# Side-chain changes in a minibinder for a putative Se/S carrier domain

The target is a putative Se/S carrier protein-like domain-containing protein from Eubacteriales: MEYYYAGVEIRSHAFILERRLKDEGIKCEITYMPRELMTDLCNLGVRFQHENLRKAIDIIRHLGLPGCKLYKEVVTPDRLYYYDIHV

The starting design is a 90-residue minibinder: SNLTPKLKSELLGILSKFYGIAIKYRPSGDLKILEKIKQDAVAALEQFIADNDLTKDQRELVEIIISMMRRAQSFDELIEDLSQAMDLAN

Predicted starting complex, target first:
Amino acid sequence: MEYYYAGVEIRSHAFILERRLKDEGIKCEITYMPRELMTDLCNLGVRFQHENLRKAIDIIRHLGLPGCKLYKEVVTPDRLYYYDIHV
Amino acid sequence: SNLTPKLKSELLGILSKFYGIAIKYRPSGDLKILEKIKQDAVAALEQFIADNDLTKDQRELVEIIISMMRRAQSFDELIEDLSQAMDLAN
């Protein structure tokens, strides 16, 4: 199952995003960002599944949270890696 | 925020109280004390919702703050979350 992480610069923004996603019926959770995605600003983000990607992108764009970045988690037999999704 | 001056003053009073308590007990590092502070903060915020006729948007603001209190896993996180909650209320 494919997962996505939305990282934020301000901790409270992760909670705002989670609330807005849940209000639109998107299953998601507040989580610590994977270590390679963590910034000096914030270690929290929101995790959600691929089936909600288009809707989640629209919500993120509408909110306009400063510095919000979206990543796709790619699972291989050997490792996890992440790449940016333009939002 | 979308709070009236009266509601803002009451909510900030609750948050400031728990901010002070969290600072006082941070040197302990005691997770049982942390959980008690979190439970008491959530209970006070739930009572605030129950005691006031909040609009949908005002209630959502307080529910976000409750989520922040429940999620905090350390005194440092709780203190930061209380500070940011006060910013949201302001």

The target site comprises helical residues Arg11, Ser12, Phe15, Ile16, Arg19 and Asp23, and strand residues Ile30, Tyr32 and Leu44. The binder meets it with helices 3 and 4 and their connecting loop.

All structures and binding effects here are computed, not measured. Each trial modifies the reference, the best design so far, and its changes carry forward only if it comes out ahead.

## Trial 1: E60Q and D81E

Predicted affinity falls sharply, and no reliable complex emerges. The binder's Glu60 lay against target Arg19, near the like-charged Asp23, while its Asp81 formed a salt bridge with target Arg11. Neutralizing the first and lengthening the second could disturb either arginine contact.

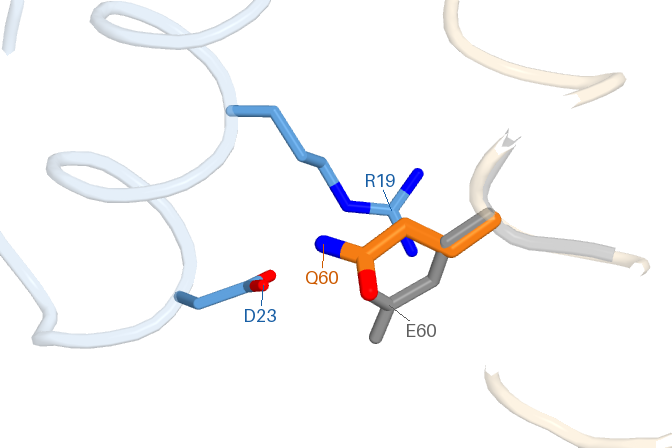
E60Q on the earlier pose near target Arg19 and Asp23, with the old side chain gray, the new orange and target residues blue. Only one of the repeated predictions is pictured each time, with dashes for its possible hydrogen bonds; a bond that most other predictions lack is treated as absent in the text.

## Trial 2: E63H and R71K

This pair comes out far behind in the prediction, without a dependable pose. Histidine, usually neutral, is unlikely to preserve binder Glu63's salt bridge to target Arg19. Lysine lacks the flat end group of Arg71, which rested on target Phe15 and Ile30.

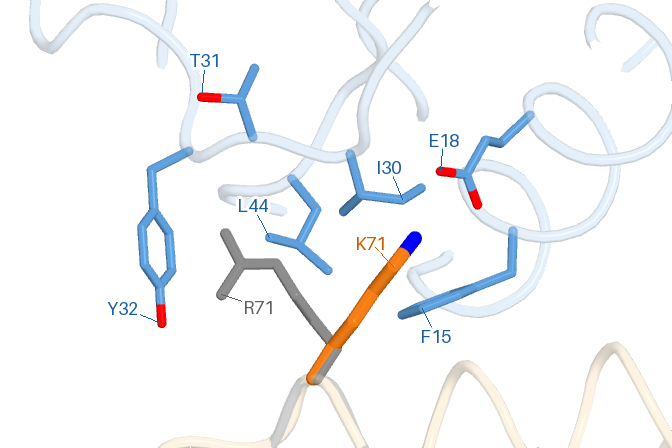
R71K overlaid on the earlier pose, near target Phe15, Ile30 and Tyr32.

## Trial 3: S67A and Q84D

Predicted affinity rises, and this becomes the reference. Binder Ala67 contacts target Phe15 as serine did. Asp84 gives up glutamine's hydrogen bonds to target Arg11 and Ser12, only grazing that region. The contacts leave the gain unexplained, though alanine favors helices and aspartate brings negative charge near Arg11.

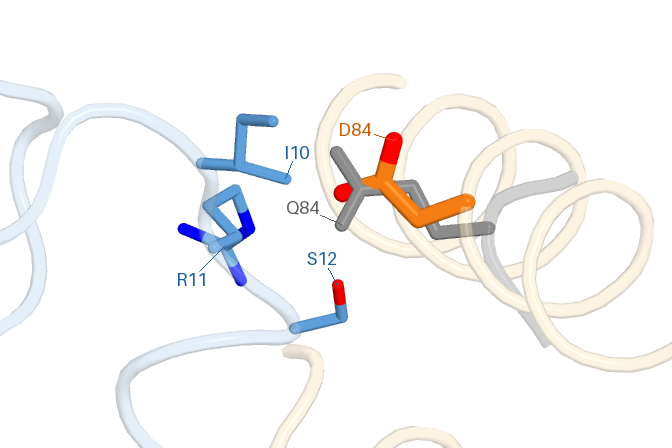
Q84D beside target Ile10, Arg11 and Ser12.

## Trial 4: E77D and D84Q

The result is a large predicted loss, with no settled pose. Binder Glu77 paired with target Arg11 and hydrogen-bonded to target Tyr32, and the shorter aspartate may not reach both. Restoring glutamine at 84 also removes a nearby negative charge.

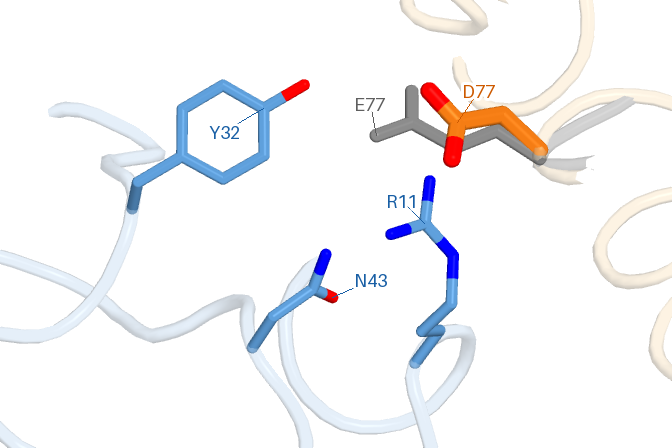
E77D on the earlier pose, near target Arg11 and Tyr32.

## Trial 5: E77G and D81N

The modelled interaction gets much weaker, and the binder's placement becomes uncertain. Both changes remove carboxylates that paired with target Arg11. Glycine also cannot supply the side-chain bond to target Tyr32, and may loosen helix 4.

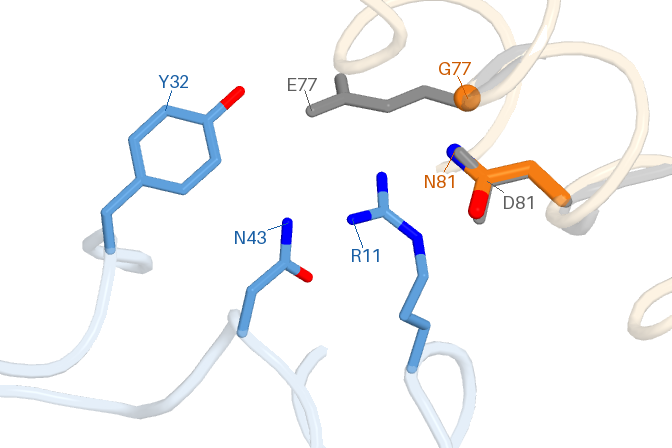
E77G and D81N on the earlier pose, with target Arg11, Tyr32 and Asn43.

## Trial 6: D84S and L88M

The variant is far inferior by the score and lacks a convincing pose. Serine removes the binder's charge near target Arg11, while flexible methionine replaces a leucine resting on target Ser12. Either could loosen this end of helix 4.

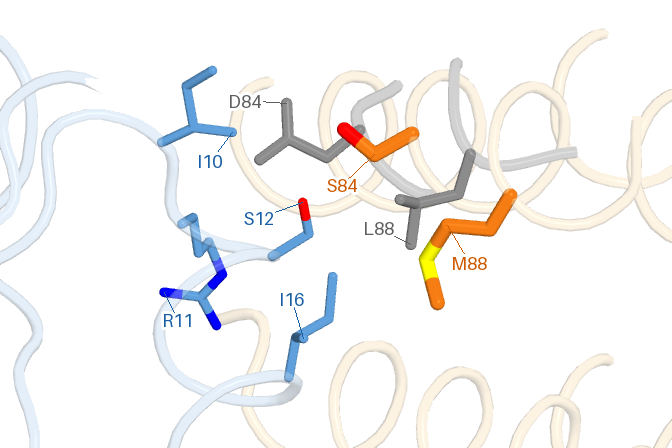
D84S and L88M with target Arg11, Ser12 and Ile16.

## Trial 7: E60R and Q73Y

Predicted affinity falls steeply, leaving no trustworthy complex. In this reference, binder Glu60 forms a salt bridge with target Arg19, which another arginine would probably repel. In the binder's loop, a bulky tyrosine replaces the glutamine that hydrogen-bonded to target Tyr32.

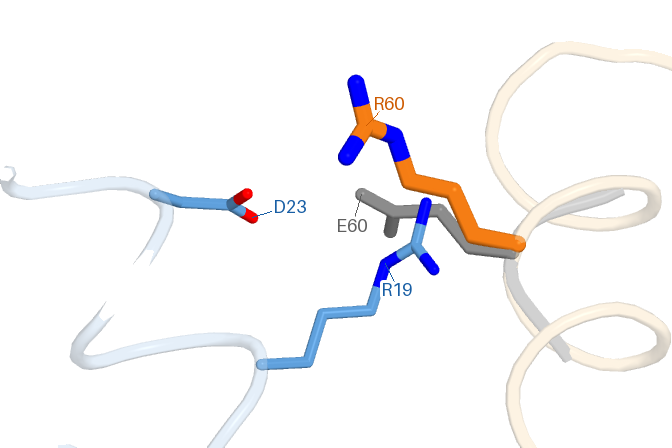
E60R superimposed on the earlier pose, by target Arg19 and Asp23.

## Trial 8: E63Q and L88F

These changes bring a large predicted loss and an unresolved binding mode. Glutamine keeps binder Glu63's shape but not the charge that paired with target Arg19. Phenylalanine may be too bulky where Leu88 met target Ser12.

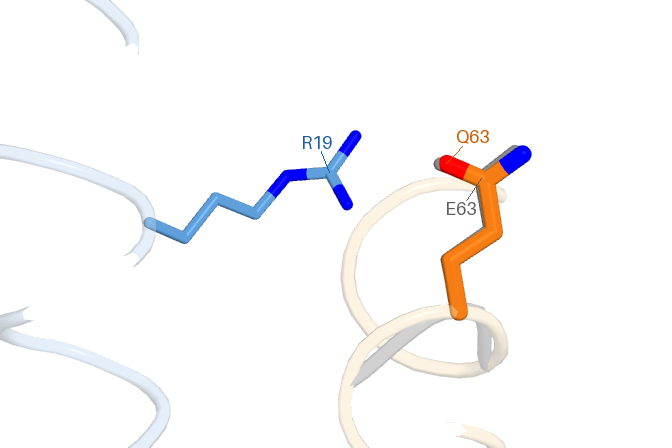
E63Q on the earlier pose, beside target Arg19.

## Trial 9: F75H and D81L

The design comes out ahead in the prediction and becomes the reference. Binder position 75 has no consistent target contact before or after. Leu81 trades aspartate's salt bridge for packing against target Arg11 and Phe15, plausibly because an arginine's hydrocarbon stem and an aromatic ring both suit a nonpolar neighbor.

Elsewhere in the binder, Glu80 takes over from Glu77 in pairing with Arg11. Ile64 gains contact with Phe15 as Ala67 draws away, and Arg71 reaches target Tyr32. Neither change is tested alone, so the credit cannot be divided.

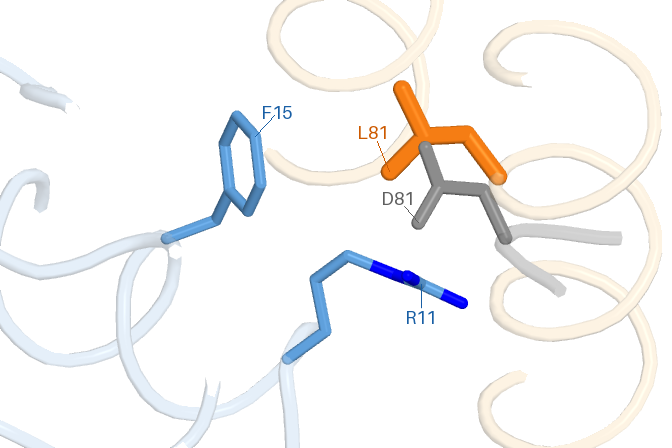
D81L with target Arg11 and Phe15.

## Trial 10: E63D and I64L

Predicted affinity falls a long way, and no clear pose remains. Aspartate shortens the binder's reach toward target Arg19. Leucine shifts the branch point of Ile64, which fitted against target Phe15, Ile16 and Arg19. Preserving charge and hydrophobicity does not guarantee preserving fit.

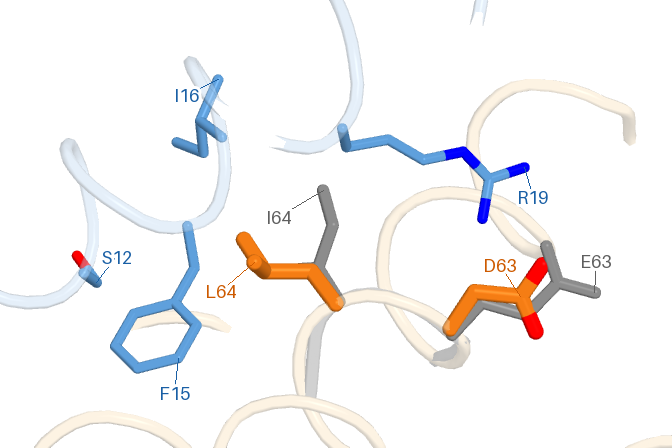
I64L and E63D on the earlier pose, near target Phe15, Ile16 and Arg19.

## Trial 11: A67M and E80Q

This variant lands far behind in the prediction, with its placement in doubt. Binder Ala67 only brushed target Phe15, but methionine may need more room than exists there. Glutamine removes the charge behind Glu80's salt bridge to target Arg11.

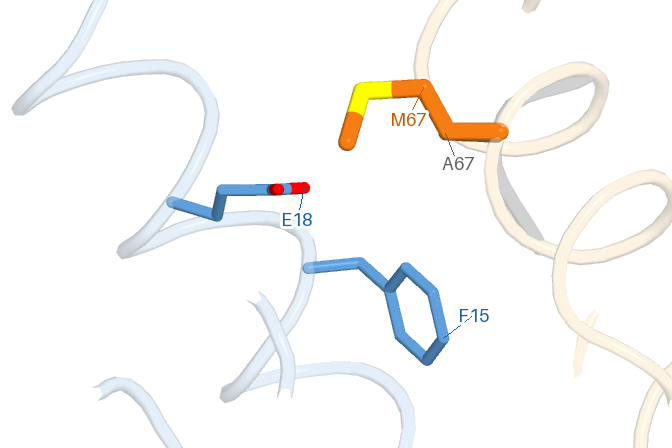
A67M overlaid on the earlier pose, near target Phe15 and Glu18.

## Trial 12: M68L and E77V

The modelled interaction becomes far weaker and yields no credible pose. Binder Met68 lay across target Ser12 and Phe15, a fit that branched leucine may not reproduce. Valine cannot make Glu77's hydrogen bond to target Tyr32.

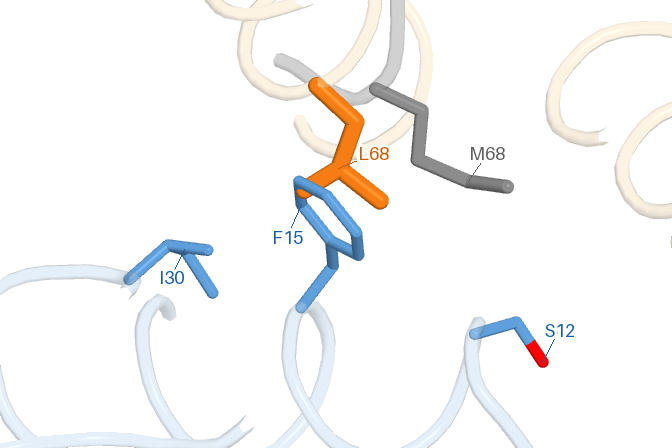
M68L on the earlier pose, with target Ser12, Phe15 and Ile30.

## Trial 13: K6R and R71H

The pair is superior by the score and becomes the reference. Binder position 6, in helix 1, makes no lasting target contact either way. His71 keeps arginine's contacts with target Phe15, Ile30 and Tyr32, adds Leu44, and hydrogen-bonds to Tyr32 as binder Gln73 loses that bond. Binder Glu80 also settles against target Arg11.

A compact ring with polar nitrogens seems suited to this largely hydrophobic patch and its tyrosine, although K6R may contribute.

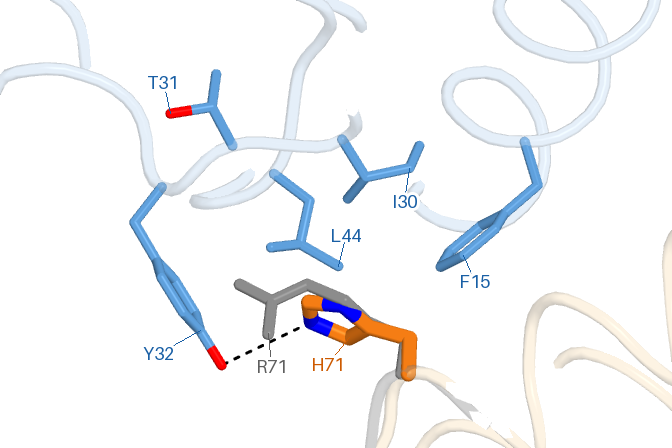
R71H among target Phe15, Ile30, Tyr32 and Leu44.

## Trial 14: E60L and I64F

A large predicted loss follows, with no reliable pose. Leucine removes the binder's negative charge near target Asp23, but also its attraction to target Arg19. Phenylalanine may crowd the space Ile64 filled against target Phe15, Ile16 and Arg19.

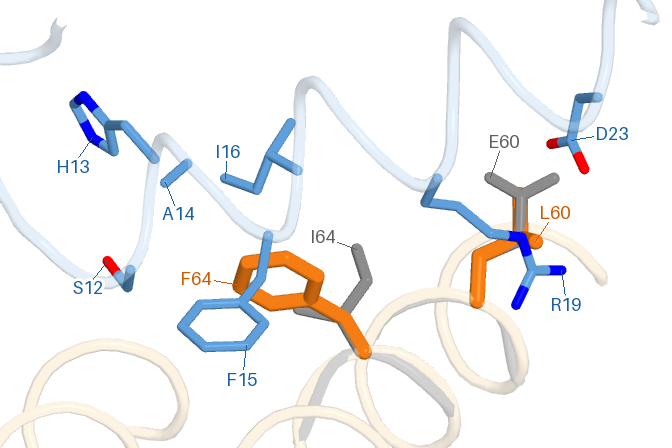
I64F and E60L on the earlier pose, near target Phe15, Ile16, Arg19 and Asp23.

## Trial 15: E63L and L88I

Predicted affinity falls. Binder Leu63 still rests on target Arg19 but cannot form a salt bridge, a role Glu60 picks up. Ile88 only skims target Ser12, and binder Met68 loses contact with it too. Poorer packing there and the missing charge may both matter.

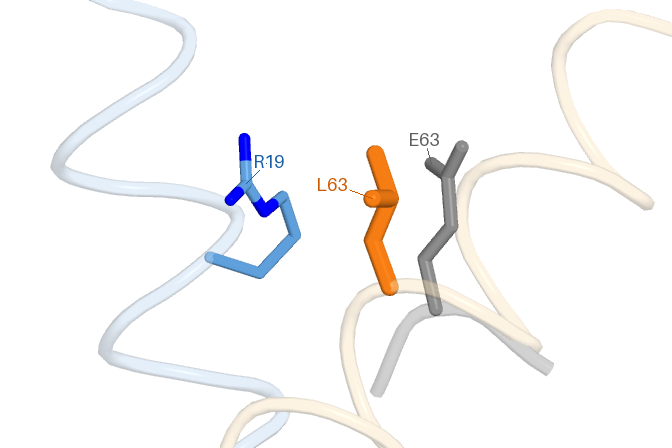
E63L beside target Arg19.

## Trial 16: H71N and L88F

The design is greatly inferior by the score, and its pose is uncertain. Asparagine can hydrogen-bond, but lacks the ring that binder His71 set against target Phe15, Ile30, Tyr32 and Leu44. Phe88 again puts bulk where leucine touched target Ser12.

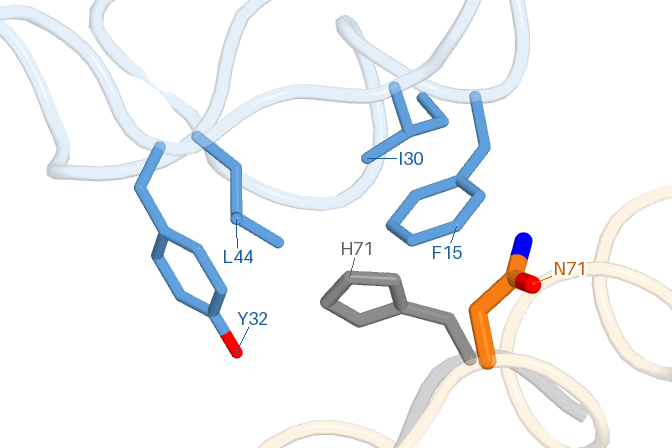
H71N on the earlier pose, amid target Phe15, Ile30, Tyr32 and Leu44.

## Trial 17: E63K and A67I

The modelled interaction gets much weaker. Binder Lys63 replaces a salt bridge with like charge beside target Arg19, though Glu60 now pairs with that arginine. Ile67 makes fuller contact with target Phe15, but binder His71 loses both its packing and its hydrogen bond with target Tyr32. The added bulk may shift helix 3.

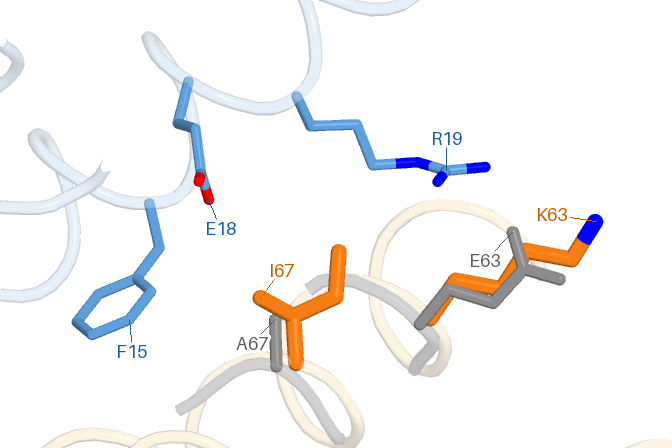
E63K and A67I with target Phe15, Glu18 and Arg19.

## The final design

The best design comes from trial 13 and carries K6R, S67A, R71H, F75H, D81L and Q84D. It is far ahead of the start in the prediction, with a confidently modelled interface in which binder Asp84 also forms a salt bridge with target Arg11.

Its sequence is: SNLTPRLKSELLGILSKFYGIAIKYRPSGDLKILEKIKQDAVAALEQFIADNDLTKDQRELVEIIIAMMRHAQSHDELIELLSDAMDLAN

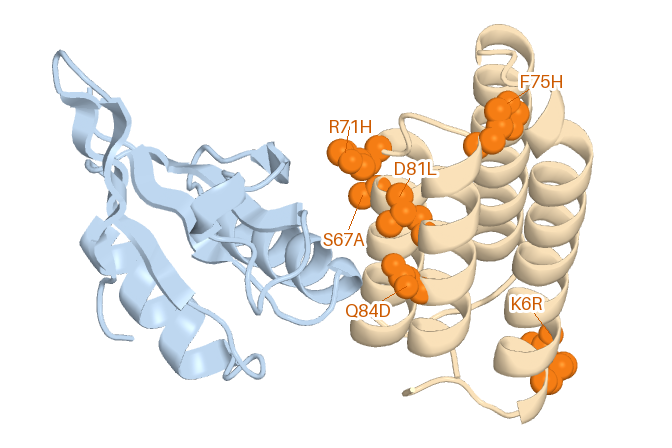
The final complex, with the target pale blue, the binder pale orange and side chains differing from the start as orange spheres.

## What this target wants from a binder

The predictions favor a nonpolar center flanked by acidic side chains. Binder Ile64, Met68 and Leu81 surround target Phe15, with a small alanine at 67. Binder Glu63, with Glu60 nearby, meets target Arg19, while Glu80 and Asp84 meet target Arg11.

At the target's strands, the predictions favor a histidine ring at binder position 71 and a glutamate at 77, both hydrogen-bonding to Tyr32. Leucine at binder position 88 covers target Ser12.

They disfavor positive charge near target Arg19, shortening or neutralizing binder Glu63 and Glu77, and extra bulk at binder positions 64, 67 and 88. Because every trial pairs two changes, these preferences for individual positions remain inferences.